Student: A phenylalanine on one of the target's strands lies right against the binder. The target is a DUF6314 family protein from Frankiaceae, possibly just one domain of it.

Target sequence: MTQPSEQAPSDGYAAAAFVRLEGTWVLHRTISGIGTMEGEAVFGKLPSGVLRYREEGNLHLHSGYSGPAFREYYYLLEGNFIRVTFADVPPGERTFVNLRPERGDGDTFAAGGVHHCGPDVHSATYHFADESLAIMVEVRGPETNYTVHSVLTRRSNPADCLSSARHREMRGRAA

The starting design is a 66-residue minibinder: MVELLGLDVERLPDGRVEADIEIASPAFEPITFRVDASRLEEWLAQFDFSPESLGEIRRRVAEAEQ

Structure prediction before any mutation:
């Protein structure tokens, strides 16, 4: 136990990326083979320090259907990692990915993570910048092949973060 | 065929019925749709549901409308 890791320069990158997440973002998403989504995403800080991620918007299917959709995650800062967990259970209980941010070009960070879901592999790539967050998820498996590309850009209207409207939470998935 | 992962149906204060319906398939990530009951059949037509799932969704929405 005599030496710190040579990877010590990545210490603090997770915290730096994490602290930039809080707030309200404009969301644009492309889901290969199904459509696009535009809306708003909010990282709201809970008393525990966990960030509750909630996105809401309109999904535009290739079929022509358009209607509201939403999704939630929790983000947890854990040492040199940002852990992203599913929101159908309490924070930290069901992990999507663990991200270890590394310094990118300029004042940016990048991280990748992999989630195994049965025979399917979800490969996520996050790019953190001051005014934007880009997330690419590729899902590949025997019967599965799609890509989700999300771009969040910082909204300049801070009043959104005081909204008292609660959306219904889906608890206890149908399974 | 899509898989029904979650279903939450609510009658709102203004009397409208709204369903939050989470589905997944091999072709896309799980997505939760917020569907007004007046548009339920239009939304259901977008996906290939099992008869069991169709029945459950329709039943829950009809119950909330009463």

How does it sit against that residue, the target's Phe70?

Tutor: Its third strand pairs with the backbone of Phe70 and Pro68, while its helix rests on the target's Tyr65. All structures and outcomes here are computed predictions, not laboratory measurements.

Student: The binder's Phe47, in a loop, touches the target's Leu61. With F47N, is binding tightened or loosened?

Tutor: Greatly loosened, by the look of the prediction. No reliable bound arrangement emerges, probably because a small polar amide cannot replace a hydrophobic ring.

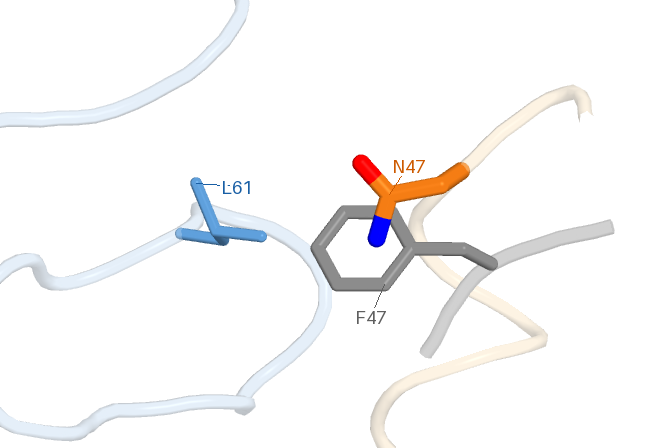
F47N beside Leu61, with the old side chain gray, the new one orange and target residues blue. In every panel, a dashed line is a polar contact in that particular model; the discussion ignores those that don't recur across predictions.

Student: Our second-strand Asp20 touches the target's Phe70 and Met170 and forms a salt bridge with Arg168. How does D20L alter recognition?

Tutor: Predicted recognition worsens. Leucine keeps only Phe70, so losing the charge may matter.

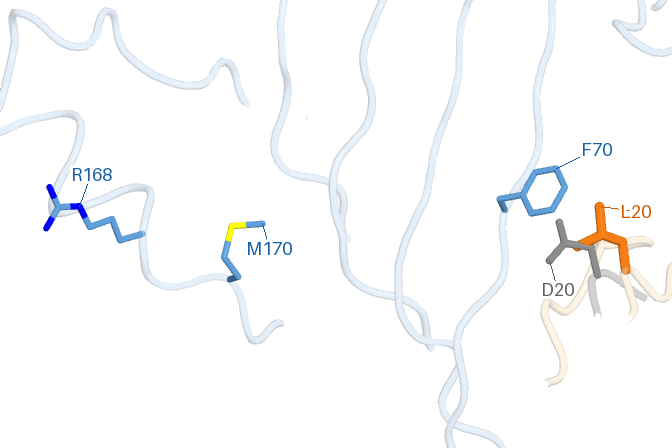
D20L with the target's Phe70, Arg168 and Met170.

Student: Our helix residue Trp43 leans on the target's Tyr65. Is W43F an improvement?

Tutor: Yes, a predicted improvement, making this the best design so far. Phenylalanine still meets Tyr65, and our Glu29 trades a hydrogen bond with the target's Tyr146 for one with His122. Perhaps the smaller ring seats better.

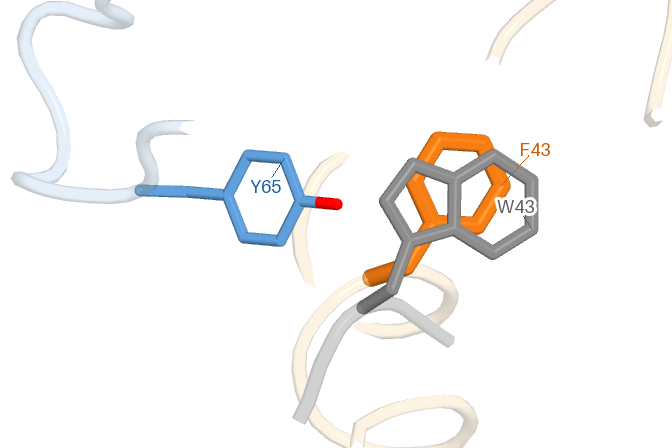
W43F beside the target's Tyr65.

Student: Our loop residue Ile31 touches the target's Met37, Ala69 and Arg71. In our helix, Glu42 meets Tyr65, while Gln46 contacts Leu61 and Tyr65 and hydrogen-bonds to Ser63. Does I31M/E42D/Q46E help or harm?

Tutor: It harms predicted binding badly. Methionine keeps the same partners, but Asp42 hardly reaches Tyr65 and Glu46 loses Leu61. The helix may grip less well, though no single swap can be blamed.

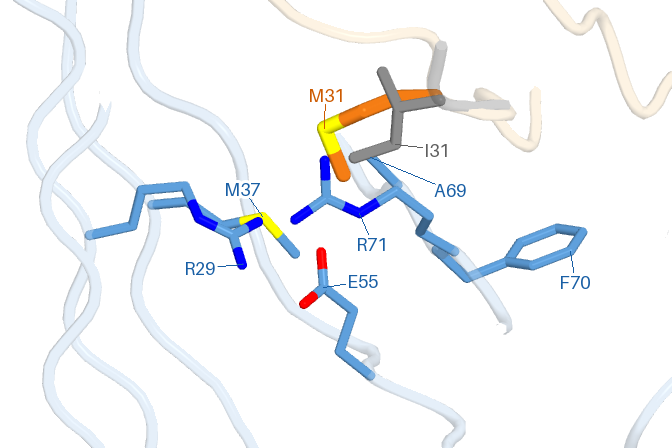
I31M amid target residues including Met37, Ala69 and Arg71.

Student: Our Phe43 now rests on the target's Tyr65. Would I regret ordering F43H?

Tutor: Probably; predicted binding gets far worse, with no dependable placement of the binder. Histidine is likely too polar for a spot that accepts tryptophan and prefers phenylalanine.

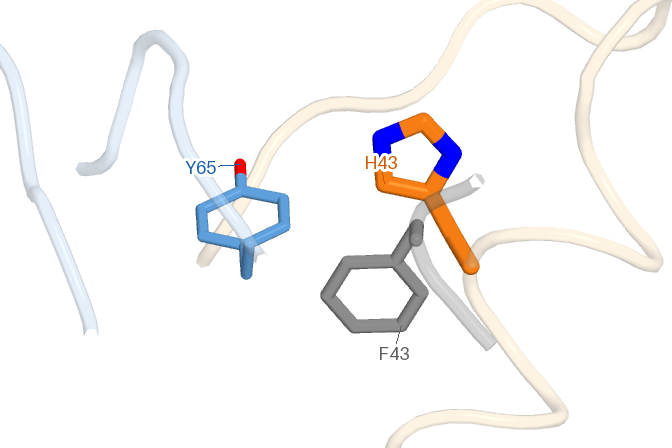
F43H beside the target's Tyr65.

Student: Our first-strand Glu10 and Arg11 currently lack steady contacts, while third-strand Thr32 touches the target's Phe70 and pairs with its backbone. Does E10S/R11K/T32V tighten or loosen binding?

Tutor: Seemingly neither, in the prediction, so it isn't kept. Ser10 and Lys11 stay uninvolved, and valine preserves both Phe70 interactions, as suits a side chain shaped like threonine.

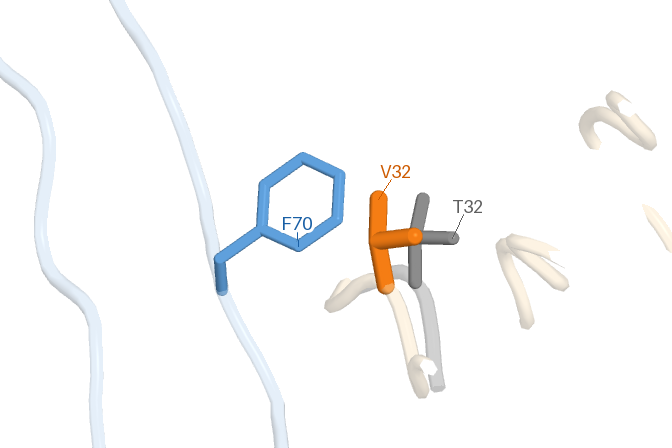
T32V beside the target's Phe70.

Student: Our loop residue Arg39 hydrogen-bonds to the backbone of the target's Ser66. What does R39V do to recognition?

Tutor: Modelled recognition worsens. Valine makes no lasting contact, presumably because it is short and its side chain cannot donate a hydrogen bond.

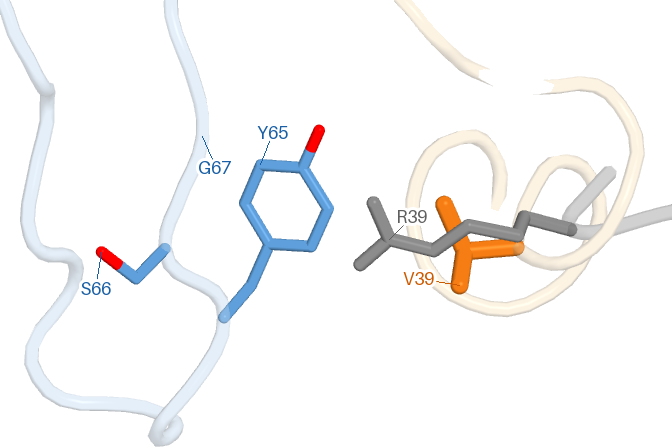
R39V near the target's Tyr65, Ser66 and Gly67.

Student: Our loop residue Ala27 touches the target's Ile34 and Tyr146. Our third-strand Arg34 pairs with Pro68 and lies over Phe70, near the like-charged Arg54, and our Arg39 bonds to Ser66. Does A27G/R34F/R39W improve binding?

Tutor: No, a large predicted regression, leaving no trustworthy complex. Several contacts are disturbed at once, so the cause cannot be singled out.

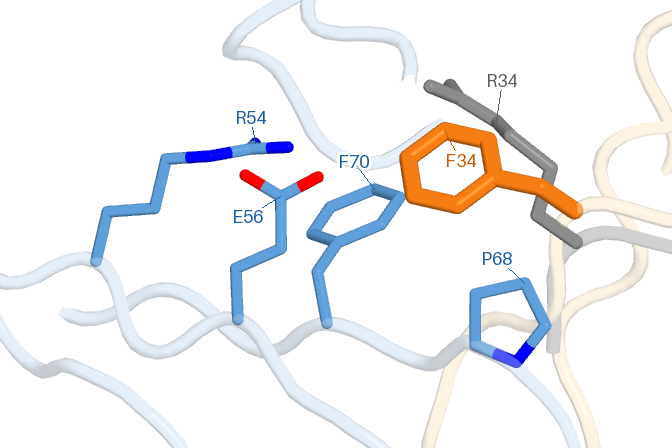
R34F with the target's Arg54, Glu56, Pro68 and Phe70.

Student: Back to our Phe47, on the target's Leu61. Plainly, does F47M help or harm?

Tutor: Harms, the prediction says. Methionine only grazes Leu61, and our Gln46 loses that contact too. Hydrophobicity alone seems insufficient without the ring's shape.

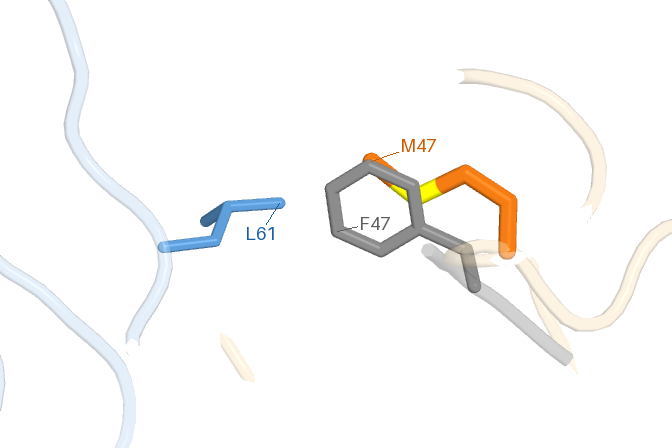
F47M beside the target's Leu61.

Student: In the best design so far, our Asp20 touches only the target's Phe70. Is D20I an order I'd regret?

Tutor: Probably; expected binding drops. Isoleucine keeps Phe70, while our Glu29 loses its bond to the target's His122. There is no salt bridge to lose this time, so that alone cannot explain why hydrophobic replacements fare poorly here.

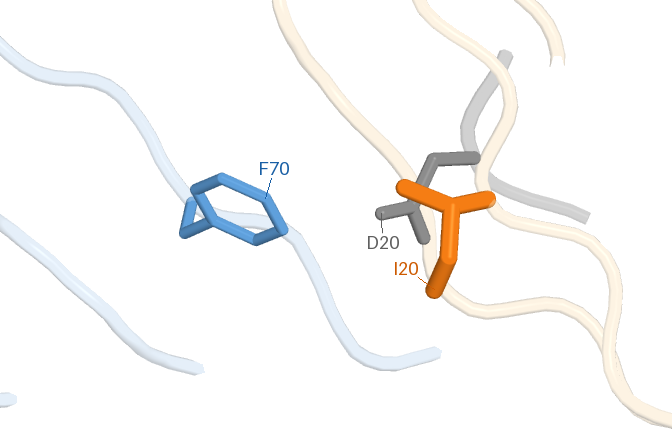
D20I beside the target's Phe70.

Student: Our Ala27 sits against the target's Ile34 and Tyr146. Is binding tighter or looser with A27I?

Tutor: Apparently neither, as modelled, and alanine stays. Isoleucine keeps Ile34 but loses Tyr146, so the extra bulk seems to buy nothing.

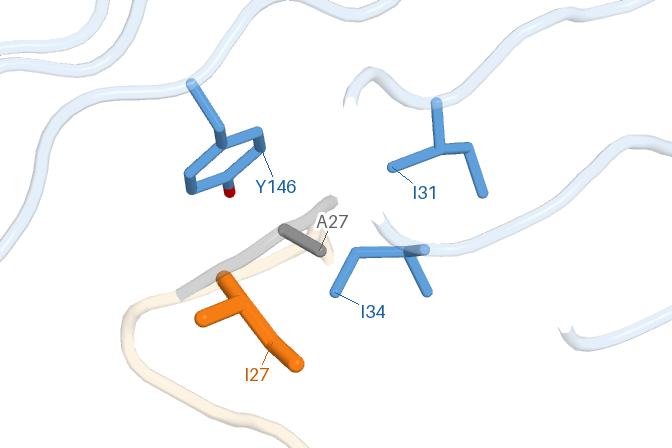
A27I with the target's Ile31, Ile34 and Tyr146.

Student: Our Gln46 contacts the target's Leu61 and Tyr65 and bonds to Ser63. How does Q46R affect recognition?

Tutor: Predicted recognition worsens. Arginine retains all those interactions, so contacts don't explain it; a charge may be unwelcome beside this largely hydrophobic patch.

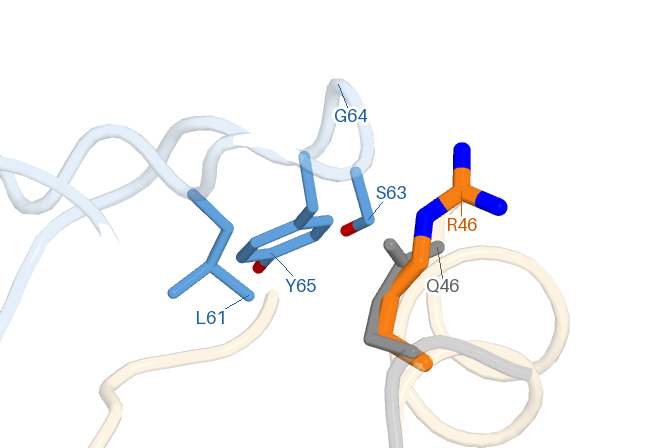
Q46R with the target's Leu61, Ser63, Gly64 and Tyr65.

Student: Our Ile31 nestles against the target's Met37, Ala69 and Arg71. Is I31F a step forward?

Tutor: No, a computed regression. Phenylalanine keeps only Arg71 and the binder shifts, suggesting the ring doesn't fit.

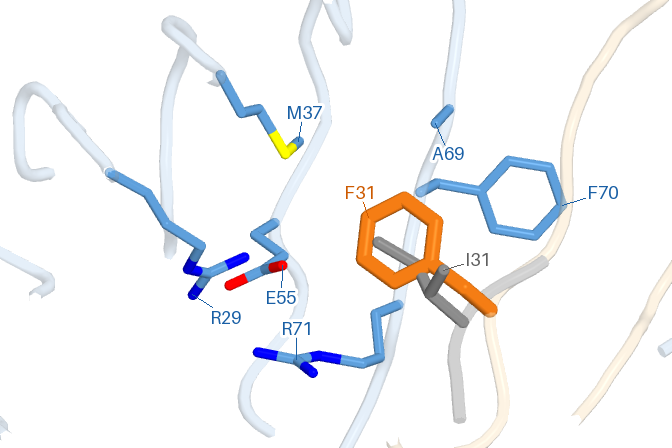
I31F amid target residues including Met37, Ala69 and Arg71.

Student: Our loop residue Glu29 touches the target's Phe96 and hydrogen-bonds to His122. Does E29R help or harm?

Tutor: It helps predicted binding greatly, giving the new best design so far. Despite the target's nearby Arg71, arginine hydrogen-bonds to Tyr73 and lies against Phe86, Phe96 and His122. Our Pro26 gains Cys117 and His122, and our Ala27 bonds to Asp120. The long side chain probably suits these aromatic neighbours and helps the loop settle.

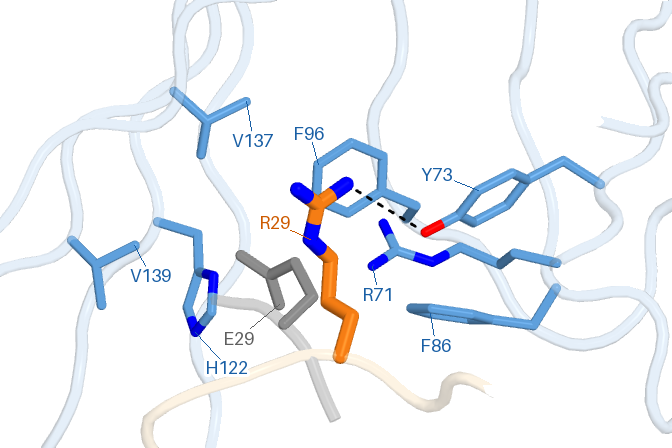
E29R with target residues including Arg71, Tyr73, Phe86, Phe96 and His122.

Student: Our Leu4 has no steady partner. Our loop residue Pro30 touches the target's Phe86 and bonds through the backbone to Arg71, and our Thr32 pairs with Phe70. Would I regret L4V/P30G/T32F?

Tutor: No, predicted binding improves, and all three swaps carry forward. Val4 stays uninvolved, Gly30 just brushes the target, and Phe32 keeps the pairing while resting on Phe70. Our Pro26 and Ala27 leave Cys117, His122 and Asp120 for Tyr146, and our Phe28 gains the target's Ile31. Aromatic packing or a more flexible loop could contribute, but neither is isolated.

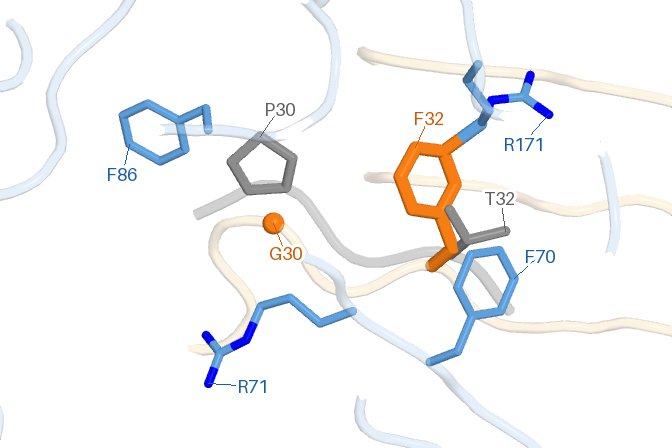
T32F and P30G with the target's Phe70, Arg71, Phe86 and Arg171.

Student: Our second-strand Glu18 now forms salt bridges with the target's Arg166 and Arg168. Our Asp20 bridges to Arg168 and touches Phe70, while our Arg29 contacts Phe86 and Cys117 and has a backbone bond to Arg71. Does E18Q/D20E/R29P tighten or loosen things?

Tutor: Seemingly neither, by prediction, so it is set aside. Gln18 disengages, Glu20 keeps only Phe70, and our Glu10 also loses Arg168. Proline retains the Arg71 bond and touches His122. Those salt bridges, and even arginine at our position 29, may be dispensable here, unless the swaps offset one another.

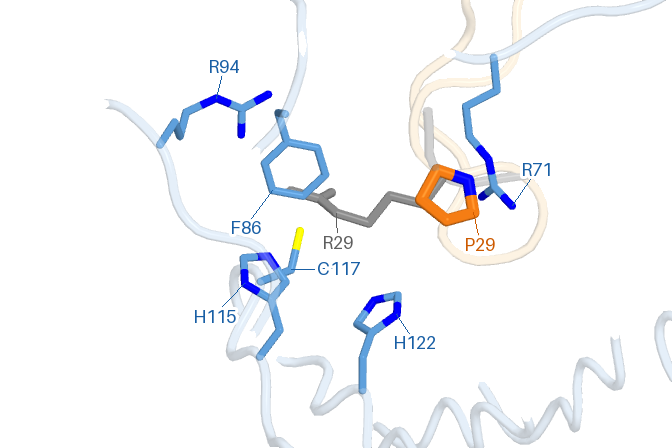
R29P with target residues including Arg71, Phe86, Cys117 and His122.

Student: Our first-strand Gly6 makes no regular contact. How does G6W alter recognition?

Tutor: Predicted recognition is essentially unchanged, so glycine stays. Tryptophan reaches the target's Arg171, Gly172 and Arg173, but this tail may be too mobile to reward contact.

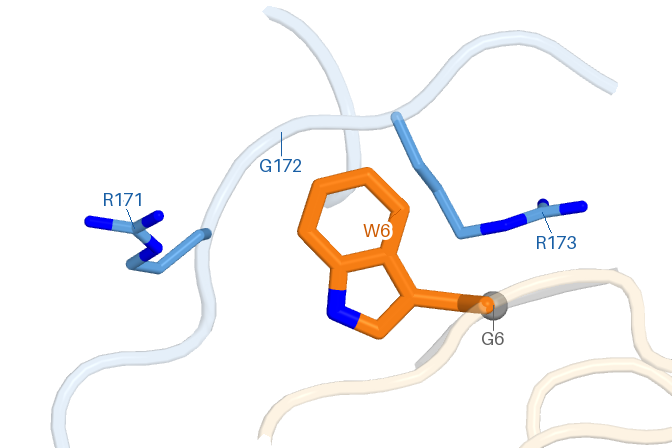
G6W with the target's Arg171, Gly172 and Arg173.

Student: Our loop residue Phe28 sits among the target's Ile31, Ile34, Leu59 and Leu61. Our Asp20 meets Phe70 and Arg168, and our Glu42 meets Tyr65. Is D20S/F28Y/E42Q an improvement?

Tutor: No, a predicted regression. Tyr28 and Gln42 keep their partners and our Arg39 gains Tyr65, but Ser20 scarcely reaches Phe70, and our Asp8 and Glu10 lose contacts with the target's tail. A hydroxyl among hydrophobic residues could be costly, as could the shorter, uncharged serine.

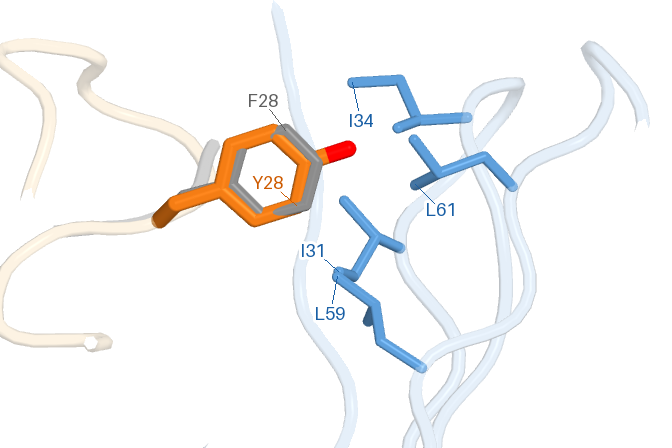
F28Y with the target's Ile31, Ile34, Leu59 and Leu61.

Student: Which design is best overall?

Tutor: The one carrying L4V/E29R/P30G/T32F/W43F, with a confidently modelled interface and far better predicted binding than the start: MVEVLGLDVERLPDGRVEADIEIASPAFRGIFFRVDASRLEEFLAQFDFSPESLGEIRRRVAEAEQ

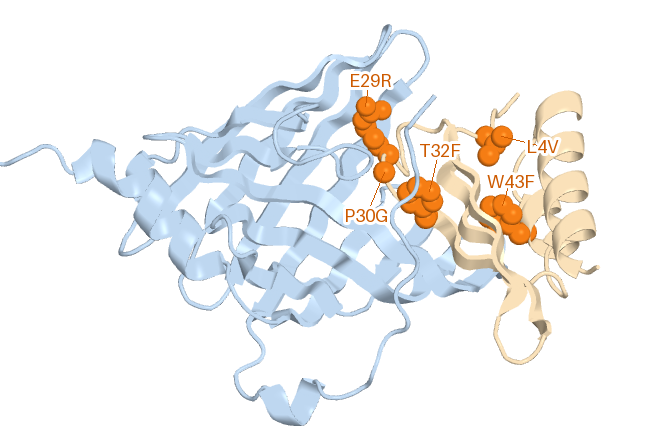
The final complex, with the target pale blue, the binder pale orange and side chains that differ from the start as orange spheres.

Student: So what does this target want?

Tutor: The predictions favor a binder strand pairing with the target's Pro68 and Phe70 through positions 34 and 32, and hydrophobic cover next to it: our Phe28 among the target's isoleucines and leucines, Phe33 on Leu59, and Phe43 on Tyr65. They also favor phenylalanine at our position 47, although its Leu61 contact is not evident in the final complex.

Among our polar residues, they favor Arg39 reaching the target's Ser66, neutral Gln46 by Ser63, and arginine over glutamate at 29, the largest single gain. Asp20 is worth keeping, though salt bridges to the target's arginine-rich tail look less dependable.

On the binder, the predictions argue against polar residues at 43 or 47, methionine at 47, leucine or isoleucine at 20, phenylalanine at 31, valine at 39 and arginine at 46. Extra bulk at 6 or 27 brings no expected benefit.